User: I want to learn what makes a nanobody better against one particular target, starting from an existing design.
The target, a Roadblock/LAMTOR2 domain-containing protein from Pseudomonadota: MKEKRLQDAVEAMAAMPGLEGCALVEIEAGMVWHHAGHIEGVQTFAEAASDYWRLYTRLSDQFKDLGDLRASVMMHSHGRLTLLPCGTGMLLVTLTRQKSEIDWALWQEKTRELALLVNEL
The starting nanobody: DVQLVESGGGLVQPGGSLRLSCAASGDTSGLNAVGWYRQAPGKQRELVATIFLLFEENYADSVKGRFTISRDNAKNTVYLQMNSLRPEDTAVYYCNALRYGIKTPSKEYWGQGTLVTVSS

Structure prediction before any mutation:
Amino acid sequence: MKEKRLQDAVEAMAAMPGLEGCALVEIEAGMVWHHAGHIEGVQTFAEAASDYWRLYTRLSDQFKDLGDLRASVMMHSHGRLTLLPCGTGMLLVTLTRQKSEIDWALWQEKTRELALLVNEL
Amino acid sequence: DVQLVESGGGLVQPGGSLRLSCAASGDTSGLNAVGWYRQAPGKQRELVATIFLLFEENYADSVKGRFTISRDNAKNTVYLQMNSLRPEDTAVYYCNALRYGIKTPSKEYWGQGTLVTVSS
């Protein structure tokens, strides 16, 4: 079942060492479809992150010579938010700790697999 | 669409070096990730190295310190410099590009592959 496969993929990503949480969010509505992680409030973080994405794209005329926004990384004193479109109006939001040793190659591979799974919706 | 053409594969002795090239053509704007995968006989295809978000270089643990990915924007080409090659690096190496869709589905592109054989 596709919804279970999506949830399993999000949970597998959140289980990576150093990854605090991740969520799959519908961009237009800001609705969290799937989330996982050890941190309470991952859903609230993801909803807030989608607001940043929508705000930036509403301002897109100011940046039209730069082309489309393809990703957003927000660096905080204790963590990092990564916002990555992954197809069909869906946004992947990832929260990591600043000091964490993340296997970014593995994260990138899981992100690729998730995006291809989202295509099947 | 995007076309990817690999070159540079061949036979090399252990400890040797090779440089692979991936020339990209077509609508290459907006690609989120470009890089290299490999597949050894009987194994799953695995990520080797990528340039993600136009600037982050990521490497599989098995190749860190030995392989270097780089790009030449003027030639629209990505390179994989492979040093200190080992028999376990023997595989078909594939260039891959990925555009994460925004409103549309995401699109993935593969080259046809180039064979690297590391053998005495």
How does this design sit on the target?

Model: Residues are numbered sequentially along each chain. All the structures here, and all the verdicts on binding, come from computation; nothing has been measured. In the model, CDR3 does most of the work. The backbones of Gly101, Ile102 and Thr104 hydrogen-bond with the backbones of target Gly87, Gly89 and Thr88, while Tyr100 lies on target Leu84, Cys86, Thr111, Arg112 and Ala115. Near the end of the loop, Glu108 forms a salt bridge with target Arg112. CDR1 reaches target Arg70 through Asn32, and CDR2 covers target Trp104, Ala105 and Gln108 with Asn58 and its neighbours. This design is the first reference.

User: Take L53I + S106T. Leu53 is in CDR2 against target Ala71, and Ser106 is late in CDR3. What happens?

Model: This variant is expected to help, so both mutations carry forward into a new reference. Ser106 uses its side chain to hydrogen-bond to the backbone of target Cys86, and its own backbone bonds to target Asn119. Thr106 keeps both bonds and also packs against target Ala115, probably because threonine adds a methyl group to the same hydroxyl. At position 53, the contact moves from target Ala71 to target Arg70. The two mutations arrive together, so their shares can't be separated.

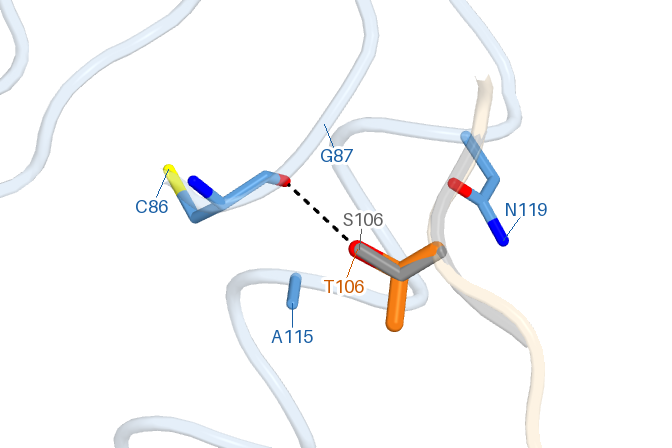
S106T beside target Cys86, Gly87, Ala115 and Asn119, with the old side chain in gray, the new one in orange and the target's residues in blue. These views use one predicted model apiece and draw its polar contacts as dashes; a bond that most other predictions lack is treated as absent in the text.

User: From that reference, consider I102Q + T106Y, both in CDR3. Ile102 rests on target Asp68, Arg70 and Pro85. What does this pair do?

Model: It is expected to hurt badly, and the reference stays as it was. Gln102 gives up those contacts for target Trp53, Thr57 and Leu69, and its backbone now pairs with target Leu69 instead of Gly89. Tyr106 still touches target Ala115 but loses the hydrogen bonds to Cys86 and Asn119. Tyr100 also loses contacts with target Cys86 and Thr111. So many changes suggest that the loop has settled differently, though the model can't say which mutation is responsible.

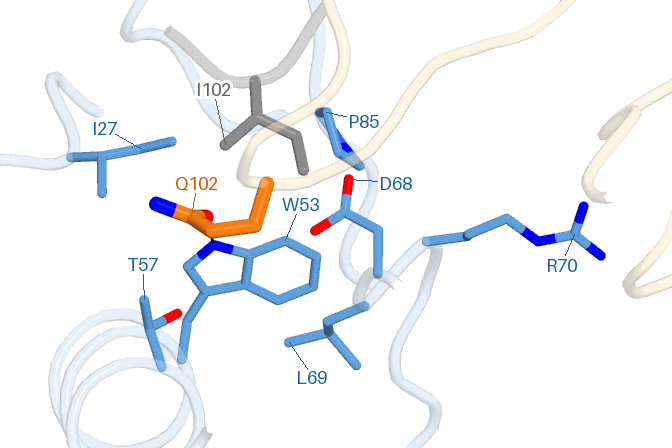
I102Q shown with target Ile27, Trp53, Thr57, Asp68, Leu69, Arg70 and Pro85.

User: What about Y100L + T104V? Tyr100 is in the middle of CDR3, and Thr104 pairs through its backbone with target Thr88.

Model: A large loss is predicted here, and the reference is unchanged. Tyr100 covers target Leu84, Cys86, Thr111, Arg112 and Ala115, and it also hydrogen-bonds to the backbones of Arg70 and Arg112 or their side chains. Leu100 keeps only Leu84 and adds Pro85. Val104 still has a backbone hydrogen bond to target Thr88, but neighbouring Pro105 comes away from Thr88 and Asn119. A likely reason is that leucine has no aromatic ring to spread over this surface, although T104V may contribute.

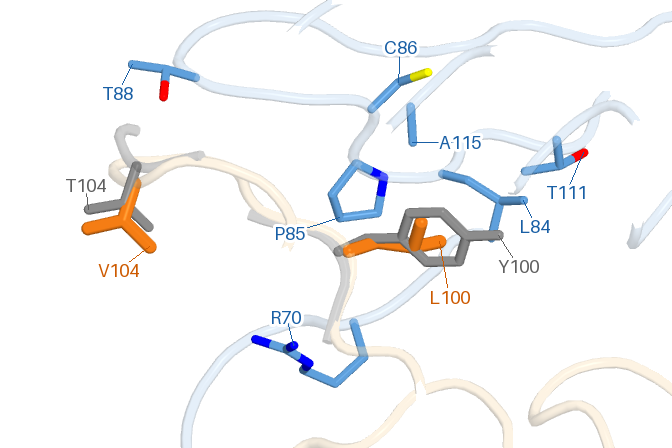
Y100L and T104V near target Arg70, Leu84, Pro85, Cys86, Thr88, Thr111 and Ala115.

User: Try L98R + G101D. Leu98 packs on target Arg112, and Gly101 pairs backbone to backbone with target Gly87.

Model: The prediction is again strongly unfavorable, so neither mutation is kept. The model no longer places this variant on the target with any certainty, which leaves no new contacts to interpret. One plausible problem is charge: Arg98 would put a positive side chain where Leu98 met the positive Arg112. Asp101 also replaces a residue with no side chain at a tight backbone pairing, and the two effects can't be told apart.

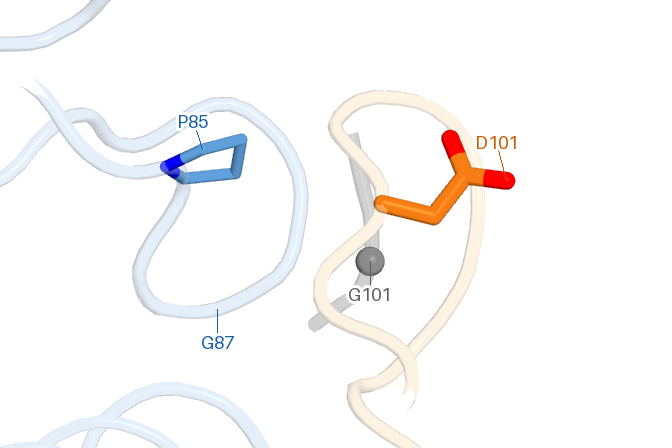
G101D at the strand edge formed by target Pro85 and Gly87.

User: Now A33V + Y100R. Ala33, in CDR1, only grazes target Gln108. Does an arginine work at position 100?

Model: Not according to the model: this variant is expected to hurt severely, and the reference stands. Val33 grazes Gln108 much as Ala33 does. Arg100 does find partners, packing on target Leu84 and Thr111 and hydrogen-bonding to Thr111 and to the backbone of Pro85. It loses Cys86, Arg112 and Ala115, however, and the backbone pairing between Gly101 and target Gly87 disappears. As with Leu100, the missing aromatic ring is the simplest inference.

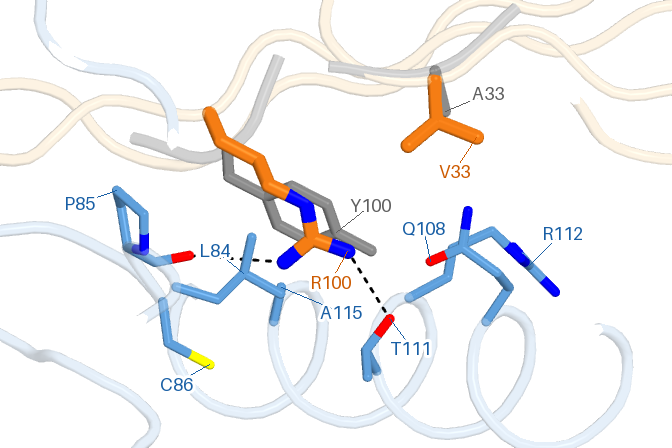
Y100R and A33V among target Leu84, Pro85, Cys86, Gln108, Thr111, Arg112 and Ala115.

User: Next, N32D + N58A. Asn32 in CDR1 hydrogen-bonds to target Arg70. Asn58 in CDR2 packs on target Trp104 and Ala105 and hydrogen-bonds to Gln108.

Model: This pair is expected to help, and both mutations join the reference. Asp32 replaces the hydrogen bonds with a salt bridge to target Arg70, a sensible match of negative with positive charge. Ala58 keeps the packing on Trp104 and Ala105 but drops the bond to Gln108, which Tyr100 now takes up. Tyr100 in turn gives up Cys86 and its bond to the backbone of Arg112. The charge match is an appealing explanation, but the gain belongs to the pair.

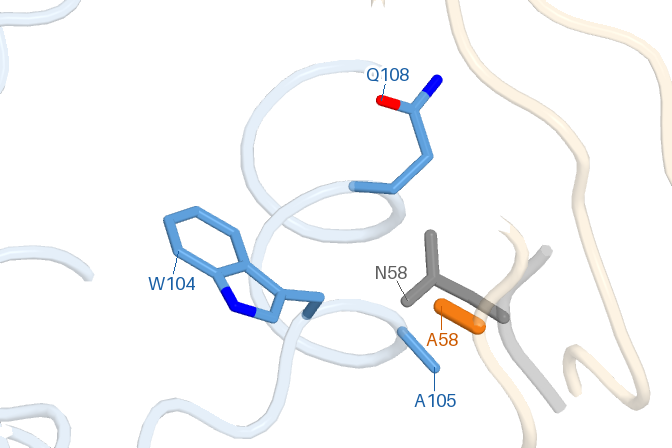
N58A against target Trp104, Ala105 and Gln108.

User: With that as the reference, what do F52V + L54T do in CDR2? Phe52 lies near target Gln108, and Leu54 packs on target Val73.

Model: Essentially no change is expected, and the reference is kept. Val52 packs on target Trp107 and Gln108, more contact than Phe52 makes. Thr54 leaves Val73 and hydrogen-bonds to target Arg80, where Glu56 also forms a salt bridge. Against that, Tyr100 loses its packing on Thr111. The gains and losses appear to cancel, which suggests that this edge of CDR2 tolerates some variety.

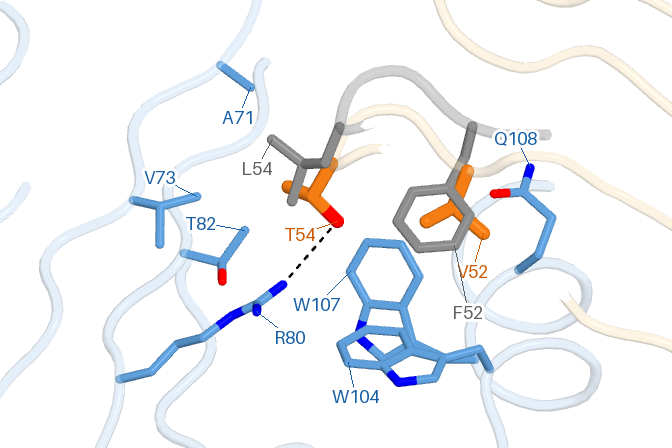
F52V and L54T with target Ala71, Val73, Arg80, Thr82, Trp104, Trp107 and Gln108.

User: Consider R99G + G101A, on either side of Tyr100. Arg99 lies close to target Arg70, so like charges are near each other.

Model: This variant is expected to hurt, so the reference holds. Removing Arg99 takes away the like charge, yet no benefit shows. Ala101 keeps its backbone pairing with target Gly87, and Gly30 even gains a backbone hydrogen bond to Arg70. The one visible loss is Pro105 coming off target Thr88. The contacts don't really account for the result.

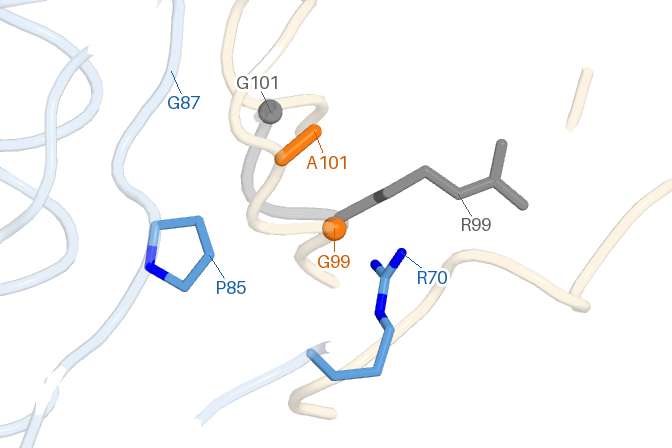
G101A and R99G near target Arg70, Pro85 and Gly87.

User: And Y59L + Y100F? Tyr59 is at the end of CDR2, just reaching target Asp103 and Ala105.

Model: The predicted effect is about neutral, and the reference doesn't move. Phe100 keeps the packing on target Leu84, Thr111 and Ala115, along with the backbone hydrogen bond to Arg70. It loses only the bond between the tyrosine side chain and Gln108. Leu59 still touches Ala105 lightly. The inference is that the aromatic ring at position 100 matters more than its hydroxyl.

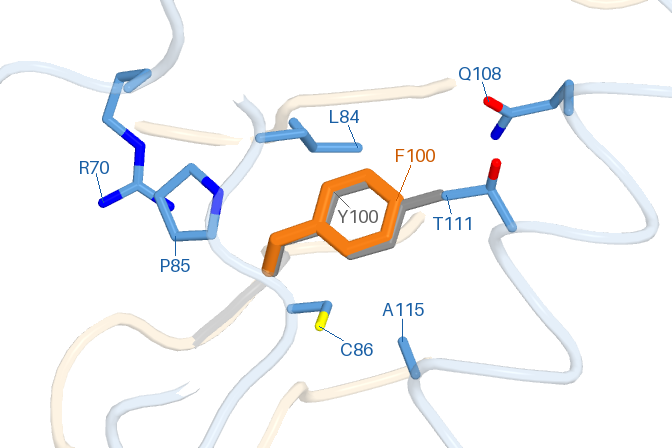
Y100F over target Arg70, Leu84, Pro85, Cys86, Gln108, Thr111 and Ala115.

User: What about G30V + I53Q? Gly30 is in CDR1 beside target Arg70, and Ile53 packs on Arg70 and Ala71.

Model: No real difference is expected, and the reference remains. Val30 now packs on target Arg70, while Gln53 leaves Arg70 and Ala71 for slight contact with Thr82 and Trp107. One contact with Arg70 seems to stand in for another. Position 53 may therefore be less demanding than its packing suggests, provided Val30 isn't masking a cost.

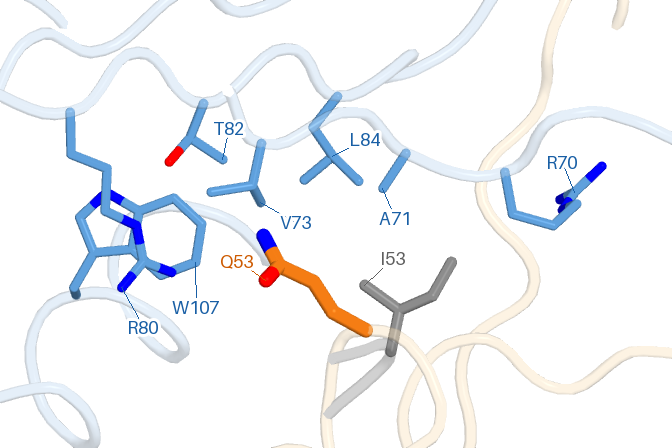
I53Q facing target Arg70, Ala71, Val73, Arg80, Thr82, Leu84 and Trp107.

User: Try A33V + T104K, which brings back the valine in CDR1 and puts a lysine on the CDR3 stretch that pairs with the target.

Model: This one is expected to hurt, and the reference is retained. Lys104 keeps the backbone pairing with target Thr88, and Val33 packs more fully on Gln108 than Ala33 does. The only listed loss is Ile53 moving off Arg70. That is thin evidence for a cause, and the contacts can't show which mutation does the harm.

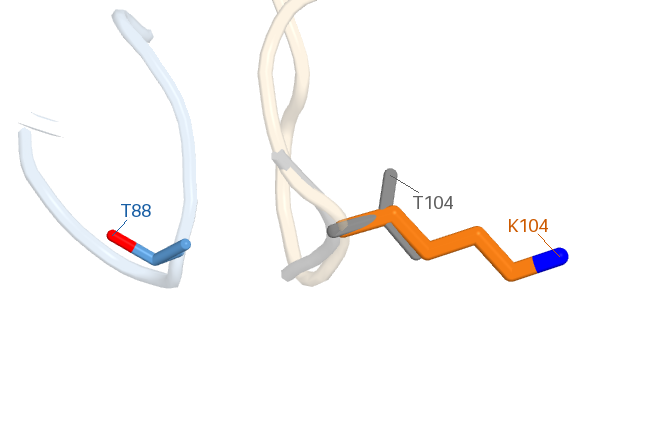
T104K next to target Thr88.

User: Now D32A + Y100F. What if the acidic side chain in CDR1 goes?

Model: The variant is expected to hurt, leaving the reference in place. Ala32 has no steady contact with the target, so the salt bridge to Arg70 is gone. Phe100 still packs on target Leu84, Thr111 and Ala115 and regains Cys86, but its backbone bond to Arg70 is lost. Because Y100F looks neutral alongside Y59L, the missing charge at position 32 is the likelier problem, though this pair alone doesn't prove it.

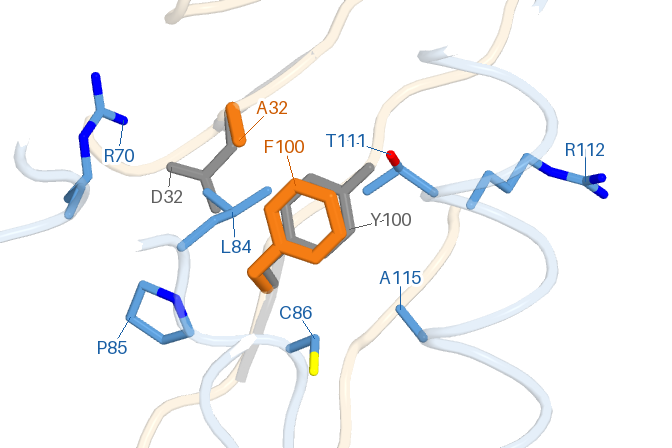
Y100F and D32A around target Arg70, Leu84, Pro85, Cys86, Thr111, Arg112 and Ala115.

User: If charge is what counts there, consider D32E + Y59N. Glutamate keeps the negative charge on a longer side chain.

Model: Even so, this pair is expected to hurt a great deal, and the reference stays. Glu32 still forms the salt bridge with target Arg70, and Ile102 adds packing on the same arginine. Asn59 keeps a light touch on Ala105, while Tyr100 loses its hydrogen bond to Gln108, a loss that Phe100 bears without apparent cost. The contacts leave the size of this drop unexplained. Keeping the salt bridge is evidently not enough by itself.

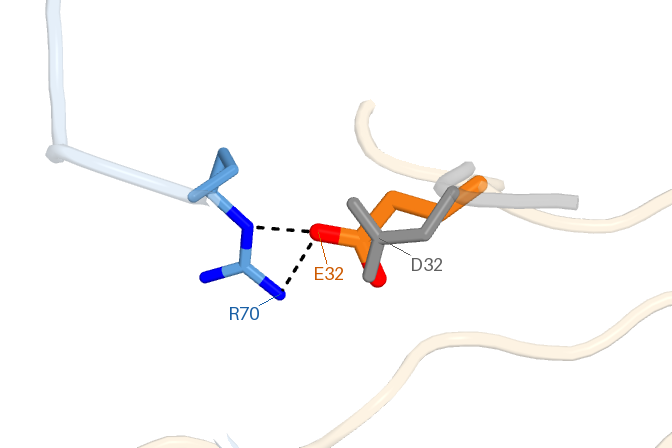
D32E reaching toward target Arg70.

User: How about F52Y + Y100K, an aromatic swap in CDR2 with a lysine in the middle of CDR3?

Model: A heavy loss is predicted, and neither mutation is adopted. Tyr52 actually gains packing on target Leu84, Trp107 and Gln108. Lys100, however, retains only a contact with Pro85, and the backbone pairings of Gly101 with Gly87 and Thr104 with Thr88 both vanish. Lysine, like leucine and arginine, lacks the aromatic ring, which is the likeliest reason that the centre of the loop lets go.

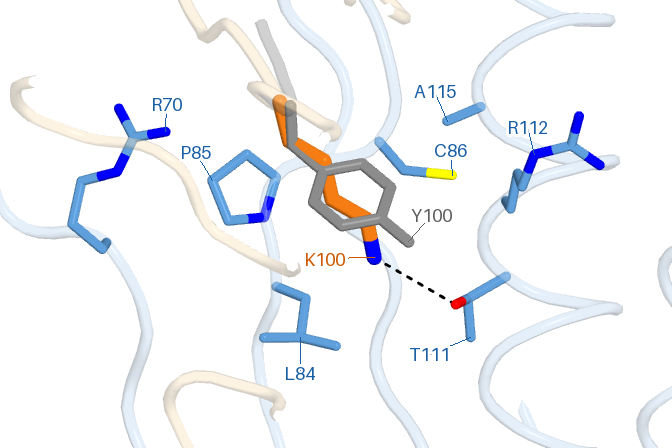
Y100K by target Arg70, Leu84, Pro85, Cys86, Thr111, Arg112 and Ala115.

User: And Y100F + T104S, two small changes in CDR3?

Model: The model expects them to make almost no difference, so the reference is kept. Phe100 again holds target Leu84, Thr111 and Ala115 and the backbone bond to Arg70, without the bond to Gln108. Ser104 preserves the backbone pairing with Thr88. Serine is small and polar like threonine, which fits the quiet result.

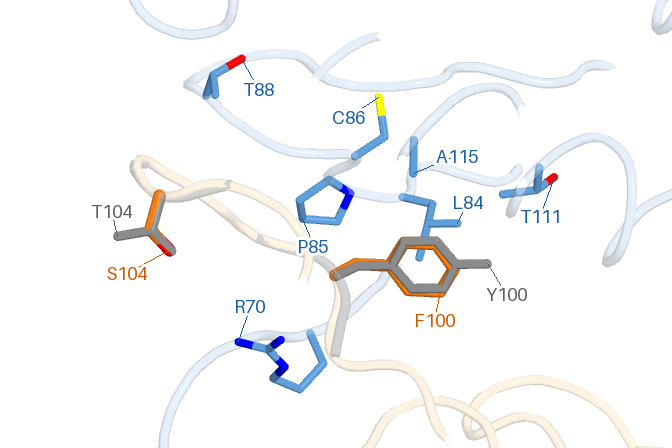
Y100F and T104S with target Arg70, Leu84, Pro85, Cys86, Thr88, Thr111 and Ala115.

User: What of D32Y + P105Q? Pro105 packs on target Thr88 next to the paired stretch of CDR3.

Model: This variant is expected to hurt severely, and the reference is unchanged. The model can't settle on how it would bind, so there are no replacement contacts to compare. Tyr32 carries no negative charge to pair with target Arg70, which is a reasonable suspect. The loss of Pro105 may matter too, and nothing here separates them.

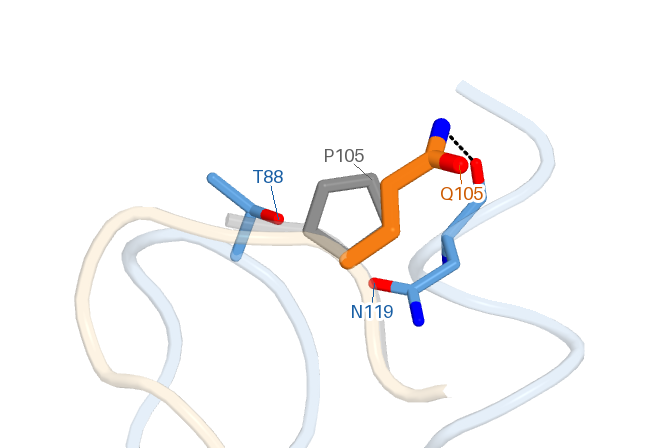
P105Q close to target Thr88 and Asn119.

User: Then N96E + T106K. Asn96, at the start of CDR3, is near target Arg112, and Thr106 bonds to Cys86 and Asn119.

Model: The expected harm is large, so the reference stands. A negative charge near Arg112 might look attractive on paper, but the model finds no dependable placement for the pair. Lys106 swaps a short hydroxyl side chain for a long charged one where Thr106 sits against Ala115, a plausible source of trouble. Glu96 can't be cleared, however.

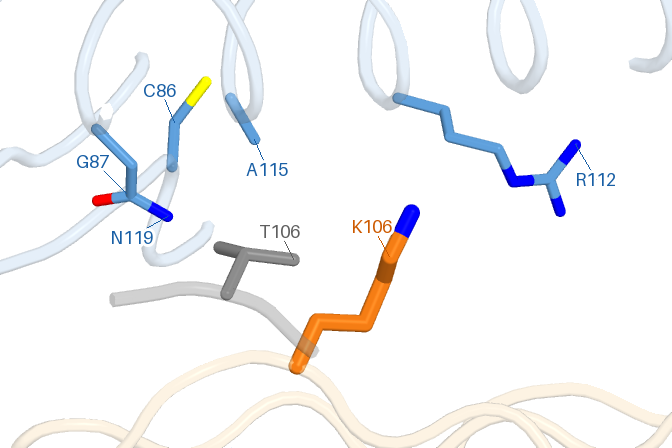
T106K near target Cys86, Gly87, Arg112, Ala115 and Asn119.

User: And L54W + T106R, with a large aromatic in CDR2 and an arginine at the same CDR3 position?

Model: It too is expected to hurt strongly, and neither mutation is carried forward. Once more the predicted placement is too uncertain to read contacts from. Arg106 is long and charged where Thr106 is compact, so the same inference applies as for lysine. Trp54 is much bulkier than the Leu54 that packs on target Val73, and it may share the blame.

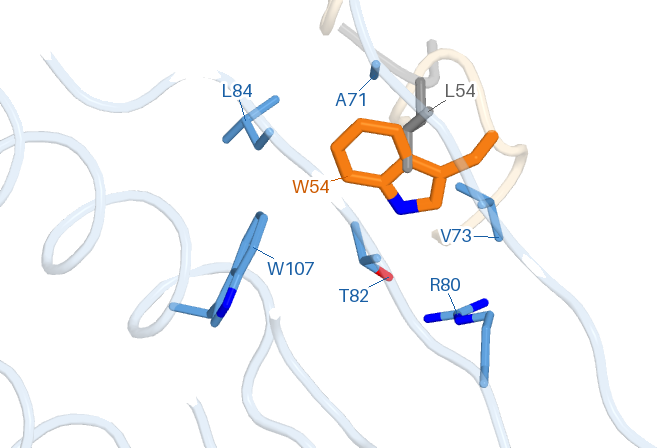
L54W beside target Ala71, Val73, Arg80, Thr82, Leu84 and Trp107.

User: Where does that leave the best design?

Model: It is the reference carrying N32D, L53I, N58A and S106T, and it is predicted to bind far better than the starting nanobody.
The final sequence: DVQLVESGGGLVQPGGSLRLSCAASGDTSGLDAVGWYRQAPGKQRELVATIFILFEEAYADSVKGRFTISRDNAKNTVYLQMNSLRPEDTAVYYCNALRYGIKTPTKEYWGQGTLVTVSS
The model is confident of how it sits, though whether it truly binds is unknown.

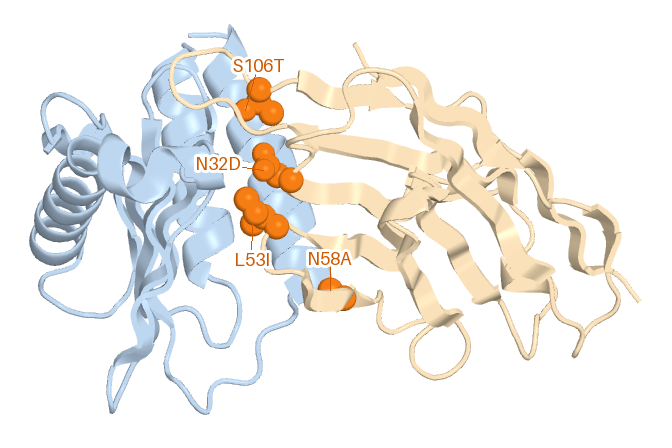
The whole complex, with the target in pale blue, the nanobody in pale orange and the side chains that differ from the start as orange spheres.

User: So what does this target want from a binder?

Model: Above all, the predictions favor an aromatic side chain at position 100, over target Leu84, Thr111 and Ala115. Tyrosine and phenylalanine look interchangeable there, while every variant with leucine, arginine or lysine does much worse. Around it, CDR3 should keep its backbone pairing with target Gly87, Thr88 and Gly89. Ile102 suits that stretch, and serine can replace threonine at position 104; valine and lysine there appear only in losing pairs.

Position 106 favors something small with a hydroxyl, able to bond to the backbone of Cys86. Threonine also reaches Ala115. Tyrosine, lysine and arginine are best avoided, though each was paired with another mutation.

At position 32, aspartate facing target Arg70 is the favored choice. Alanine, glutamate and tyrosine all come out worse in their pairs, so both the charge and the length of the side chain may matter. In CDR2, a small alanine at position 58 is compatible with packing on Trp104 and Ala105. Positions 52, 53 and 54 appear more forgiving, since F52V + L54T and the pair containing I53Q change little, but tryptophan at 54 remains doubtful.

Finally, the predictions advise caution with positive charge near target Arg70 and Arg112, and with replacing Gly101 or Pro105. They also warn against judging a mutation by contacts alone: D32E keeps its salt bridge and T104K its backbone pairing, yet both belong to variants expected to hurt.